# An antibody Fv against an IrrE N-terminal-like domain-containing protein

The target was an IrrE N-terminal-like domain-containing protein, possibly a single domain of it. The site lay toward the C-terminal end of the sequence, across helices and their connecting loops.

Target sequence: MTIEELLDSYGVELAYFDNELWPRPGIYIDEIKVVFVNKALSDESKKKVIFHELGHIDHDSSQYERRHEEFELQANRHMIRCLLEDEFDKVEDKHEFNYLSFMKRHNLKTTTDEVMVISEYYNLLDAV

Starting Fv: VH: EVTLKESGPALVKPTQTLTLTCTFSGFSLSNIHFVAGWIRQPPGKALEWLANIDYDDDKLYNPSLKNRLTISKDTSKNQVVLTMTNMDPVDTATYYCARGINGAAKVWGQGTMVTVSS VL: DIQMTQSPSSLSASVGDRVTITCLASEDISEMLAWYQQKPGKAPKLLIYAADRLESGVPSRFSGSGSGTDYTLTISSLQPEDFATYYCQQSRLGRVTFGGGTKVEIK

Here is the predicted structure of the unmutated complex.
């Protein structure tokens, strides 16, 4: 699913901010349904931030401090699924997919990333 | 249909360098999902992984052998090449190339027996 | 490096028997495990990938299971063509280690 399709499906607006104002990649504000993205980021980094922040759509912000680690892992998994879906549109045979090459292209380096990539890859294959 | 064929010498003398070539048919090394590797099996013994190479020319080597191994590819010839230096009789084995998909060796060559002796 | 301990190293069984082969990894390999069958003089053949996914064309009597460090290959009803040596293989972060193999022989 593309960024435009995902934003539309969630009813969420996209806005940009200057790095001087807040030196963070982005944030999702549920009260106004807006994802804010640091405009100094590369196009690839902006895409990753948008996918990550949309992963917070169902998170209760009042619980964020207590469940921070859990919520961030869930948002990263959502980002990985979105990146995989985007690449699946470009591949004729999805069973020929090289997940290590995917991880390198998207700067995903940890064993936690690898587990999530493999899990989401097979979930997408099974959803056929 | 994807097929792989190993080629190289059947006999190598100790201390010599072994060069093995794996030729791919039915699959292009220009595919961004390309992964290939080499595995060997001494007679009557277990499989031992040697090296992998992918589309981006990223290489992984068996740590116990890394100082003796070089893997490379020639995309124009659709070939993967393994070089192993300082051969010893204990390196006598059948050498296989294989095409990897997400960590599994899905397609194997027939293997080529390499004997190291004086 | 991750070590794979495969057991048993050999077993004798009759046609129709249920056979189980186990692999223990020295650390969590997160289901990045494959199983291979090898007959004498032949290259190995992939049976199972991602711990429990059956490769195309492989009979349904083969199944894989496990998680973390403990993995099992099961043959539900052994057939004459299943007498072979079986190997497990882990592939976490692209690094490969094979188990020592299990020879399945006719009783």
């Amino acid at each position: 699913m593309t960024i435009e399709e995902l934003l539309d499906s969630y009813g969420v607006e996209l806005a940009y901010f200057d790095n001087e104002l807040w030196p963070r990649p982005g944030i999702y504000i549920d009260e106004i349904k807006v994802v804010f993205v640091n405009k100094a980021l590369s196009d690839e980094s902006k895409k990753k931030v948008i996918f990550h922040e949309l992963g917070h759509i169902d998170h209760d912000s009042s619980q964020y401090e207590r469940r921070h680690e859990e919520f961030e892992l869930q948002a990263n998994r959502h980002m990985i699924r979105c990146l995989l879906e985007d690449e699946f549109d470009k591949v004729e045979d999805k069973h020929e997919f090289n997940y290590l090459s995917f991880m390198k292209r998207h700067n995903l380096k940890t064993t936690t990333d690898e587990v999530m990539v493999i899990s989401e890859y097979y979930n997408l294959l099974d959803a056929v | 249909e994807v097929t792989l064929k190993e080629s190289g010498p059947a006999l190598v003398k100790p201390t010599q360098t072994l060069t093995l070539t794996c030729t791919f048919s039915g699959f292009s090394l220009s595919n961004i999902h390309f992964v290939a590797g080499w595995i060997r099996q001494p007679p009557g013994k277990a499989l031992e992984w040697l090296a992998n190479i992918d589309y981006d020319d990223d290489k992984l080597y068996n740590p116990s052998l890394k100082n003796r191994l070089t893997i490379s590819k020639d995309t124009s010839k659709n070939q993967v090449v393994l070089t192993m230096t300082n051969m010893d009789p204990v390196d006598t084995a059948t050498y296989y190339c294989a095409r990897g998909i997400n960590g599994a060796a899905k397609v194997w060559g027939q293997g080529t027996m390499v004997t190291v002796s004086s | 490096d991750i070590q794979m301990t495969q057991s048993p190293s050999s077993l004798s069984a009759s046609v129709g028997d249920r056979v189980t082969i186990t692999c223990l990894a020295s650390e969590d390999i997160s289901e990045m495990l494959a199983w291979y069958q090898q007959k004498p003089g032949k290259a190995p053949k992939l049976l199972i990938y991602a711990a429990d996914r059956l490769e195309s064309g492989v009979p349904s009597r083969f199944s894989g299971s496990g998680s973390g460090t403990d993995y099992t290959l099961t043959i539900s009803s052994l057939q004459p063509e299943d007498f072979a040596t079986y190997y497990c293989q882990q592939s976490r972060l692209g690094r490969v280690t094979f188990g020592g193999g299990t020879k399945v022989e006719i009783k």

Residues are numbered sequentially along each chain, not by an antibody convention. Nothing here was measured; every structure and outcome is a computed prediction. Each mutant was made from, and compared with, the best design so far, called the incumbent.

## The CDR3 loops

Predicted affinity for the light-chain L93M mutant went up. The starting Fv could not be placed reliably, so the leucine's contacts were unknown. The methionine, in CDR-L3, lay against target M103, T110, T111 and E114, with a backbone hydrogen bond to E114. Its flexible, unbranched side chain may have fitted this surface better. L93M was kept.

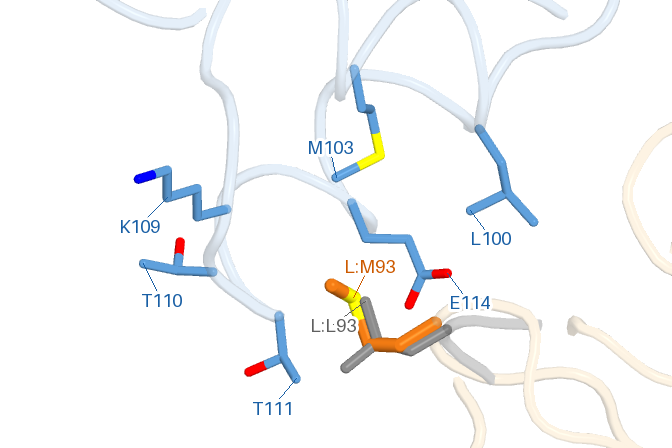
Light-chain L93M, with the old side chain gray, the new one orange, and target residues, including M103, T110, T111 and E114, blue. These views use one predicted model apiece and draw its polar contacts as dashes; the text counts only contacts that most of the models share.

Heavy-chain I101N with N102W, set against the incumbent, was predicted to bind more weakly. In CDR-H3, I101 had only grazed target H95 and E96, while N102 had hydrogen-bonded to the backbone of target F97 and Y99. Both new residues bonded to the target's H95 backbone instead, and the tryptophan leaned on target Y121. Losing the bonds of N102 was a plausible cost, although the edits were not separated.

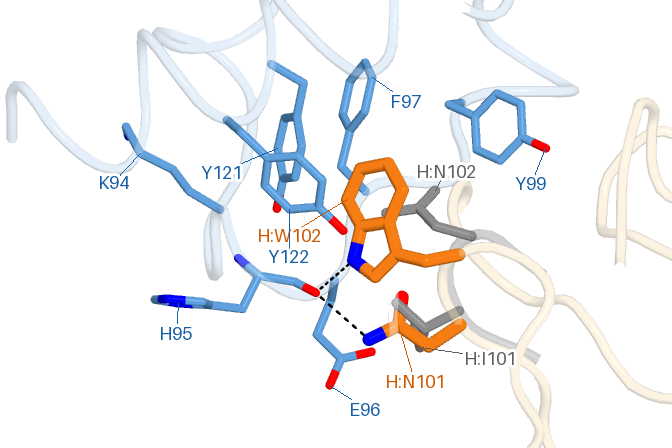
Heavy-chain I101N and N102W near target H95, F97, Y99 and Y121.

Carrying light-chain R92M and M93L, the modelled complex appeared less stable than the incumbent. R92 had formed a salt bridge with target E114 and a hydrogen bond to the backbone of target T111. The mutant had no dependable placement. Since it also undid the favorable methionine at 93, the arginine's own contribution remained uncertain.

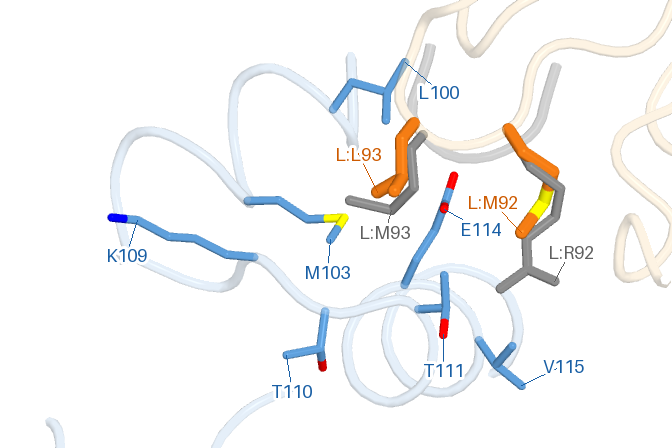
Light-chain R92M and M93L near target M103, T111 and E114.

According to the structural model, heavy-chain I101K decreased binding. The lysine replaced the isoleucine's faint contacts with a hydrogen bond to the backbone of target H95. Contacts elsewhere shifted: heavy-chain D56 took over from I32 in bonding to target S101, and heavy-chain D54 lost its salt bridge with target K104. These mixed changes offered no clear cause.

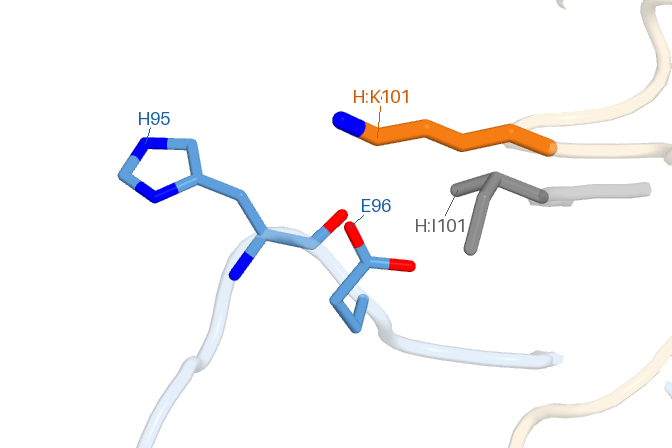
Heavy-chain I101K beside target H95 and E96.

## The CDR1 loops and neighboring CDR-H3

Predicted binding after heavy-chain H33N and G100F was better than the incumbent's. In CDR-H1, the smaller asparagine gave up the histidine's contact with target V91 but still lay against E96, F97 and N98 and bonded to the N98 backbone. Neither glycine nor phenylalanine at heavy-chain 100 touched the target steadily, and the heavy-chain D54 salt bridge disappeared. The contacts did not explain the gain, and both edits were carried forward together.

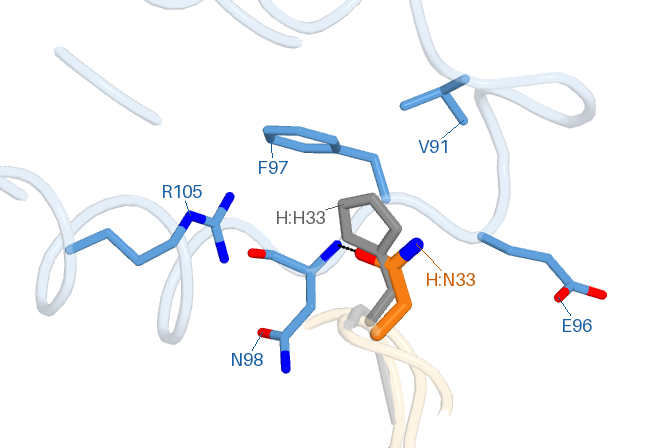
Heavy-chain H33N near target V91, E96, F97 and N98.

Predicted affinity for the light-chain M32L mutant stayed about the same. This CDR-L1 methionine had rested on target E114 and I118; leucine kept both and also reached Y99. The extra contact brought no evident benefit, and the incumbent stood.

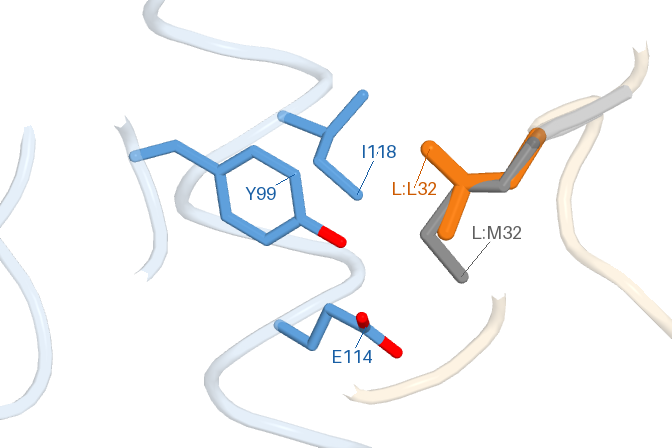
Light-chain M32L beside target Y99, E114 and I118.

Heavy-chain N33L with R99H came out weaker than the incumbent in the prediction. Leucine covered the same target residues as asparagine, but its side chain could not hydrogen-bond to the backbone of target N98. Histidine lost the arginine's salt bridge with target E96 and found no lasting replacement. Either polar loss could have been responsible.

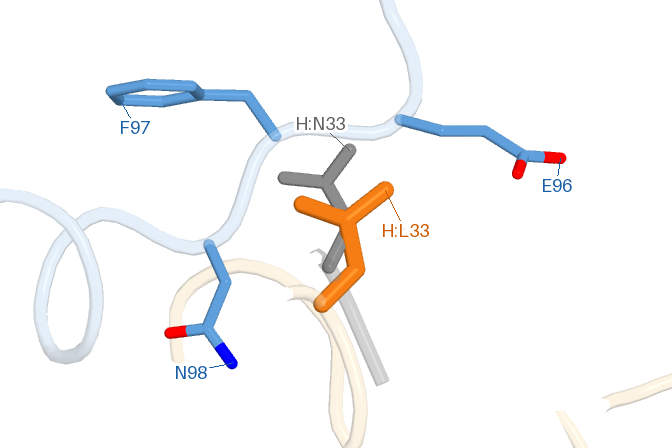
Heavy-chain N33L beside target E96, F97 and N98.

## Around target Y122 and N98

With light-chain Y49E and R53T, the computed complex looked less stable than the incumbent. Framework Y49 had only brushed target Y122, and glutamate hydrogen-bonded to it. In CDR-L2, however, threonine lost both the arginine's packing against Y122 and its salt bridge with target D126. Making this patch more negative near an aspartate was probably unfavorable, though neither edit was tested alone.

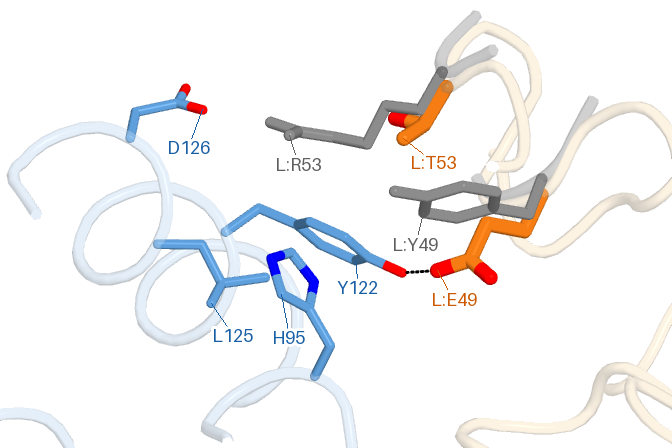
Light-chain Y49E and R53T near target Y122 and D126.

In the structural model, heavy-chain V35I increased binding. The CDR-H1 valine had scarcely reached target N98, whereas isoleucine settled against N98 and L100. Heavy-chain N33 also gained a hydrogen bond to the backbone of target E96. One extra carbon apparently filled a small gap while preserving the branched shape. V35I joined the incumbent.

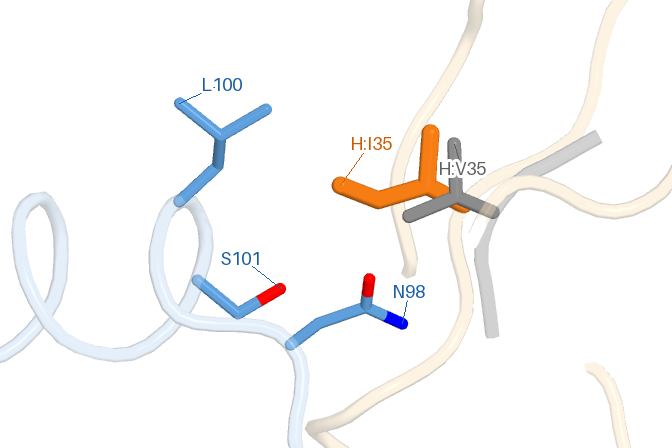
Heavy-chain V35I beside target N98, L100 and S101.

Computed binding after light-chain A50L was worse than the incumbent's. The CDR-L2 alanine had sat against target Y122; leucine added contact with Y121 and a backbone hydrogen bond to Y122. Meanwhile light-chain Y49 lost its packing against Y122, and heavy-chain N33 lost its bond to target E96. The larger side chain may have crowded its neighbors despite making contacts of its own.

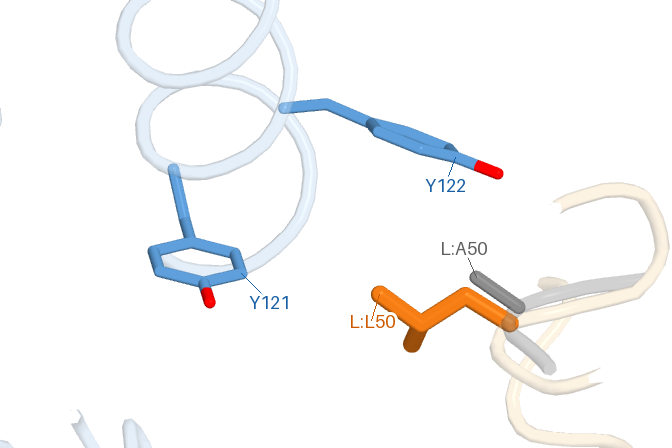
Light-chain A50L beside target Y121 and Y122.

## Around target Y99

Predicted affinity for the light-chain M32A mutant rose. Methionine had rested on target I118, while alanine only skimmed Y99 and I118. Elsewhere, light-chain M93 gained contact with target K109, and heavy-chain N33 lost its bond to target E96. Since the similarly sized leucine had changed little, removing bulk may have let the light chain settle more favorably. M32A was retained.

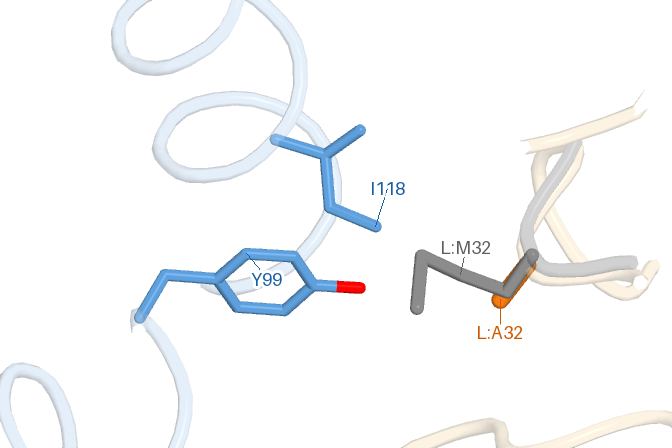
Light-chain M32A beside target Y99 and I118.

Heavy-chain N102L, compared with the incumbent, was predicted to bind far more weakly. The asparagine had hydrogen-bonded to target Y121 and to the backbone of F97 and Y99, while nestling against both tyrosines. With leucine, the Fv could no longer be positioned with confidence. Leucine is similar in size but has no side-chain amide, which suggested that those hydrogen bonds anchored the loop.

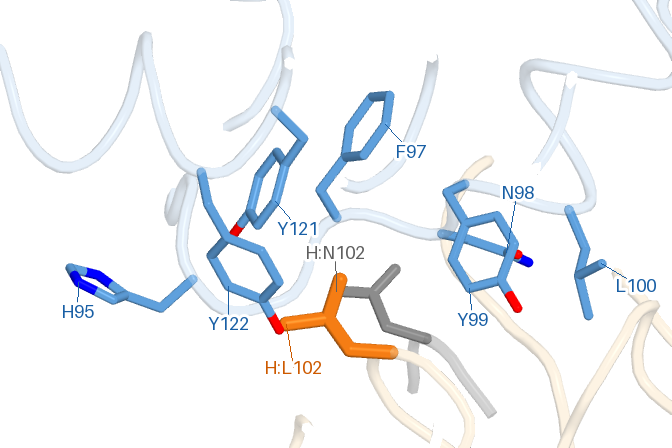
Heavy-chain N102L among target F97, N98, Y99 and Y121.

## The flanks of the site

Carrying heavy-chain I32P, the modelled complex appeared about as stable as the incumbent. The CDR-H1 isoleucine had lain against target R105 and made backbone hydrogen bonds to S101 and R105. Proline, which lacks a backbone NH, kept only the bond to R105, so the other contacts seemed dispensable. The edit was not adopted.

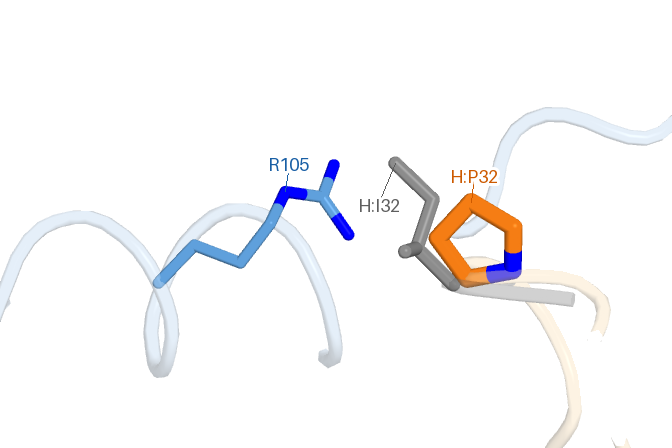
Heavy-chain I32P beside target R105.

According to the model, heavy-chain K106R with light-chain Y49F left binding essentially unaffected. Lysine and arginine in CDR-H3 both made only glancing contact with target H95, and phenylalanine touched target Y122 more lightly than tyrosine had. This conservative pair seemed tolerated, but the incumbent stayed.

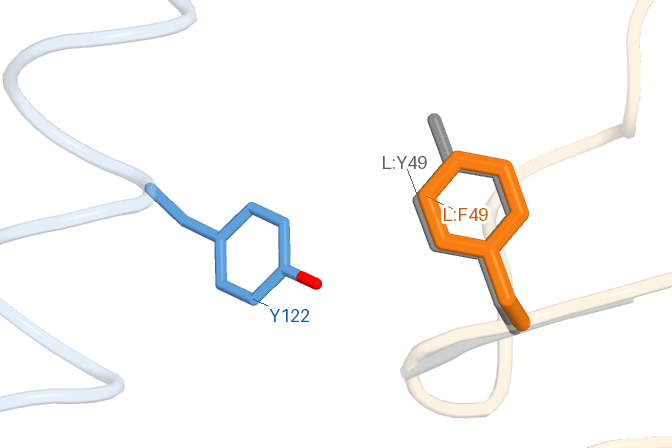
Light-chain Y49F beside target Y122.

## The whole interface

The best design carried heavy-chain H33N, V35I and G100F with light-chain M32A and L93M. Its predicted binding was far better than that of the start, and its interface was modelled with moderate confidence.

Final Fv: VH: EVTLKESGPALVKPTQTLTLTCTFSGFSLSNINFIAGWIRQPPGKALEWLANIDYDDDKLYNPSLKNRLTISKDTSKNQVVLTMTNMDPVDTATYYCARFINGAAKVWGQGTMVTVSS VL: DIQMTQSPSSLSASVGDRVTITCLASEDISEALAWYQQKPGKAPKLLIYAADRLESGVPSRFSGSGSGTDYTLTISSLQPEDFATYYCQQSRMGRVTFGGGTKVEIK

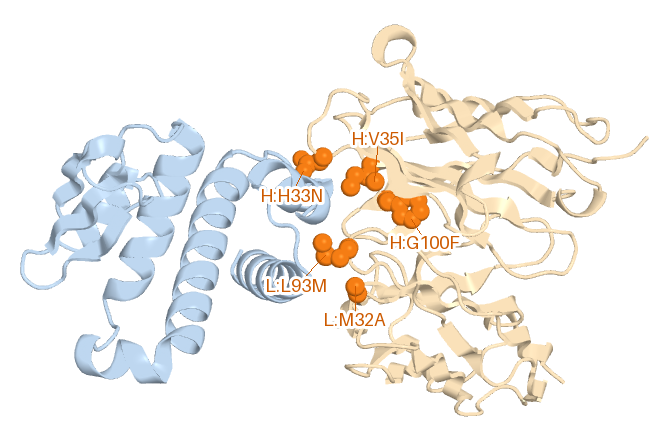
The final complex, with the target pale blue, the Fv pale orange and side chains that differ from the start as orange spheres.

The predictions favored small polar side chains that could bond to the target's backbone from F97 to Y99: asparagine at heavy-chain 102 above all, and probably at 33. Beside them, isoleucine suited heavy-chain 35 and outranked lysine at 101. On the light chain, they favored a flexible methionine at 93, against target M103, K109 to T111 and E114, and small alanines at 32 and 50.

The favored design also matched the target's charges, pairing heavy-chain R99 with E96, heavy-chain D56 with K104, and light-chain R53 with D126, though none of these pairs was tested alone. The predictions argued against a hydrophobic replacement at heavy-chain 102, extra bulk at light-chain 32 or 50, and a more acidic surface facing target Y122 and D126.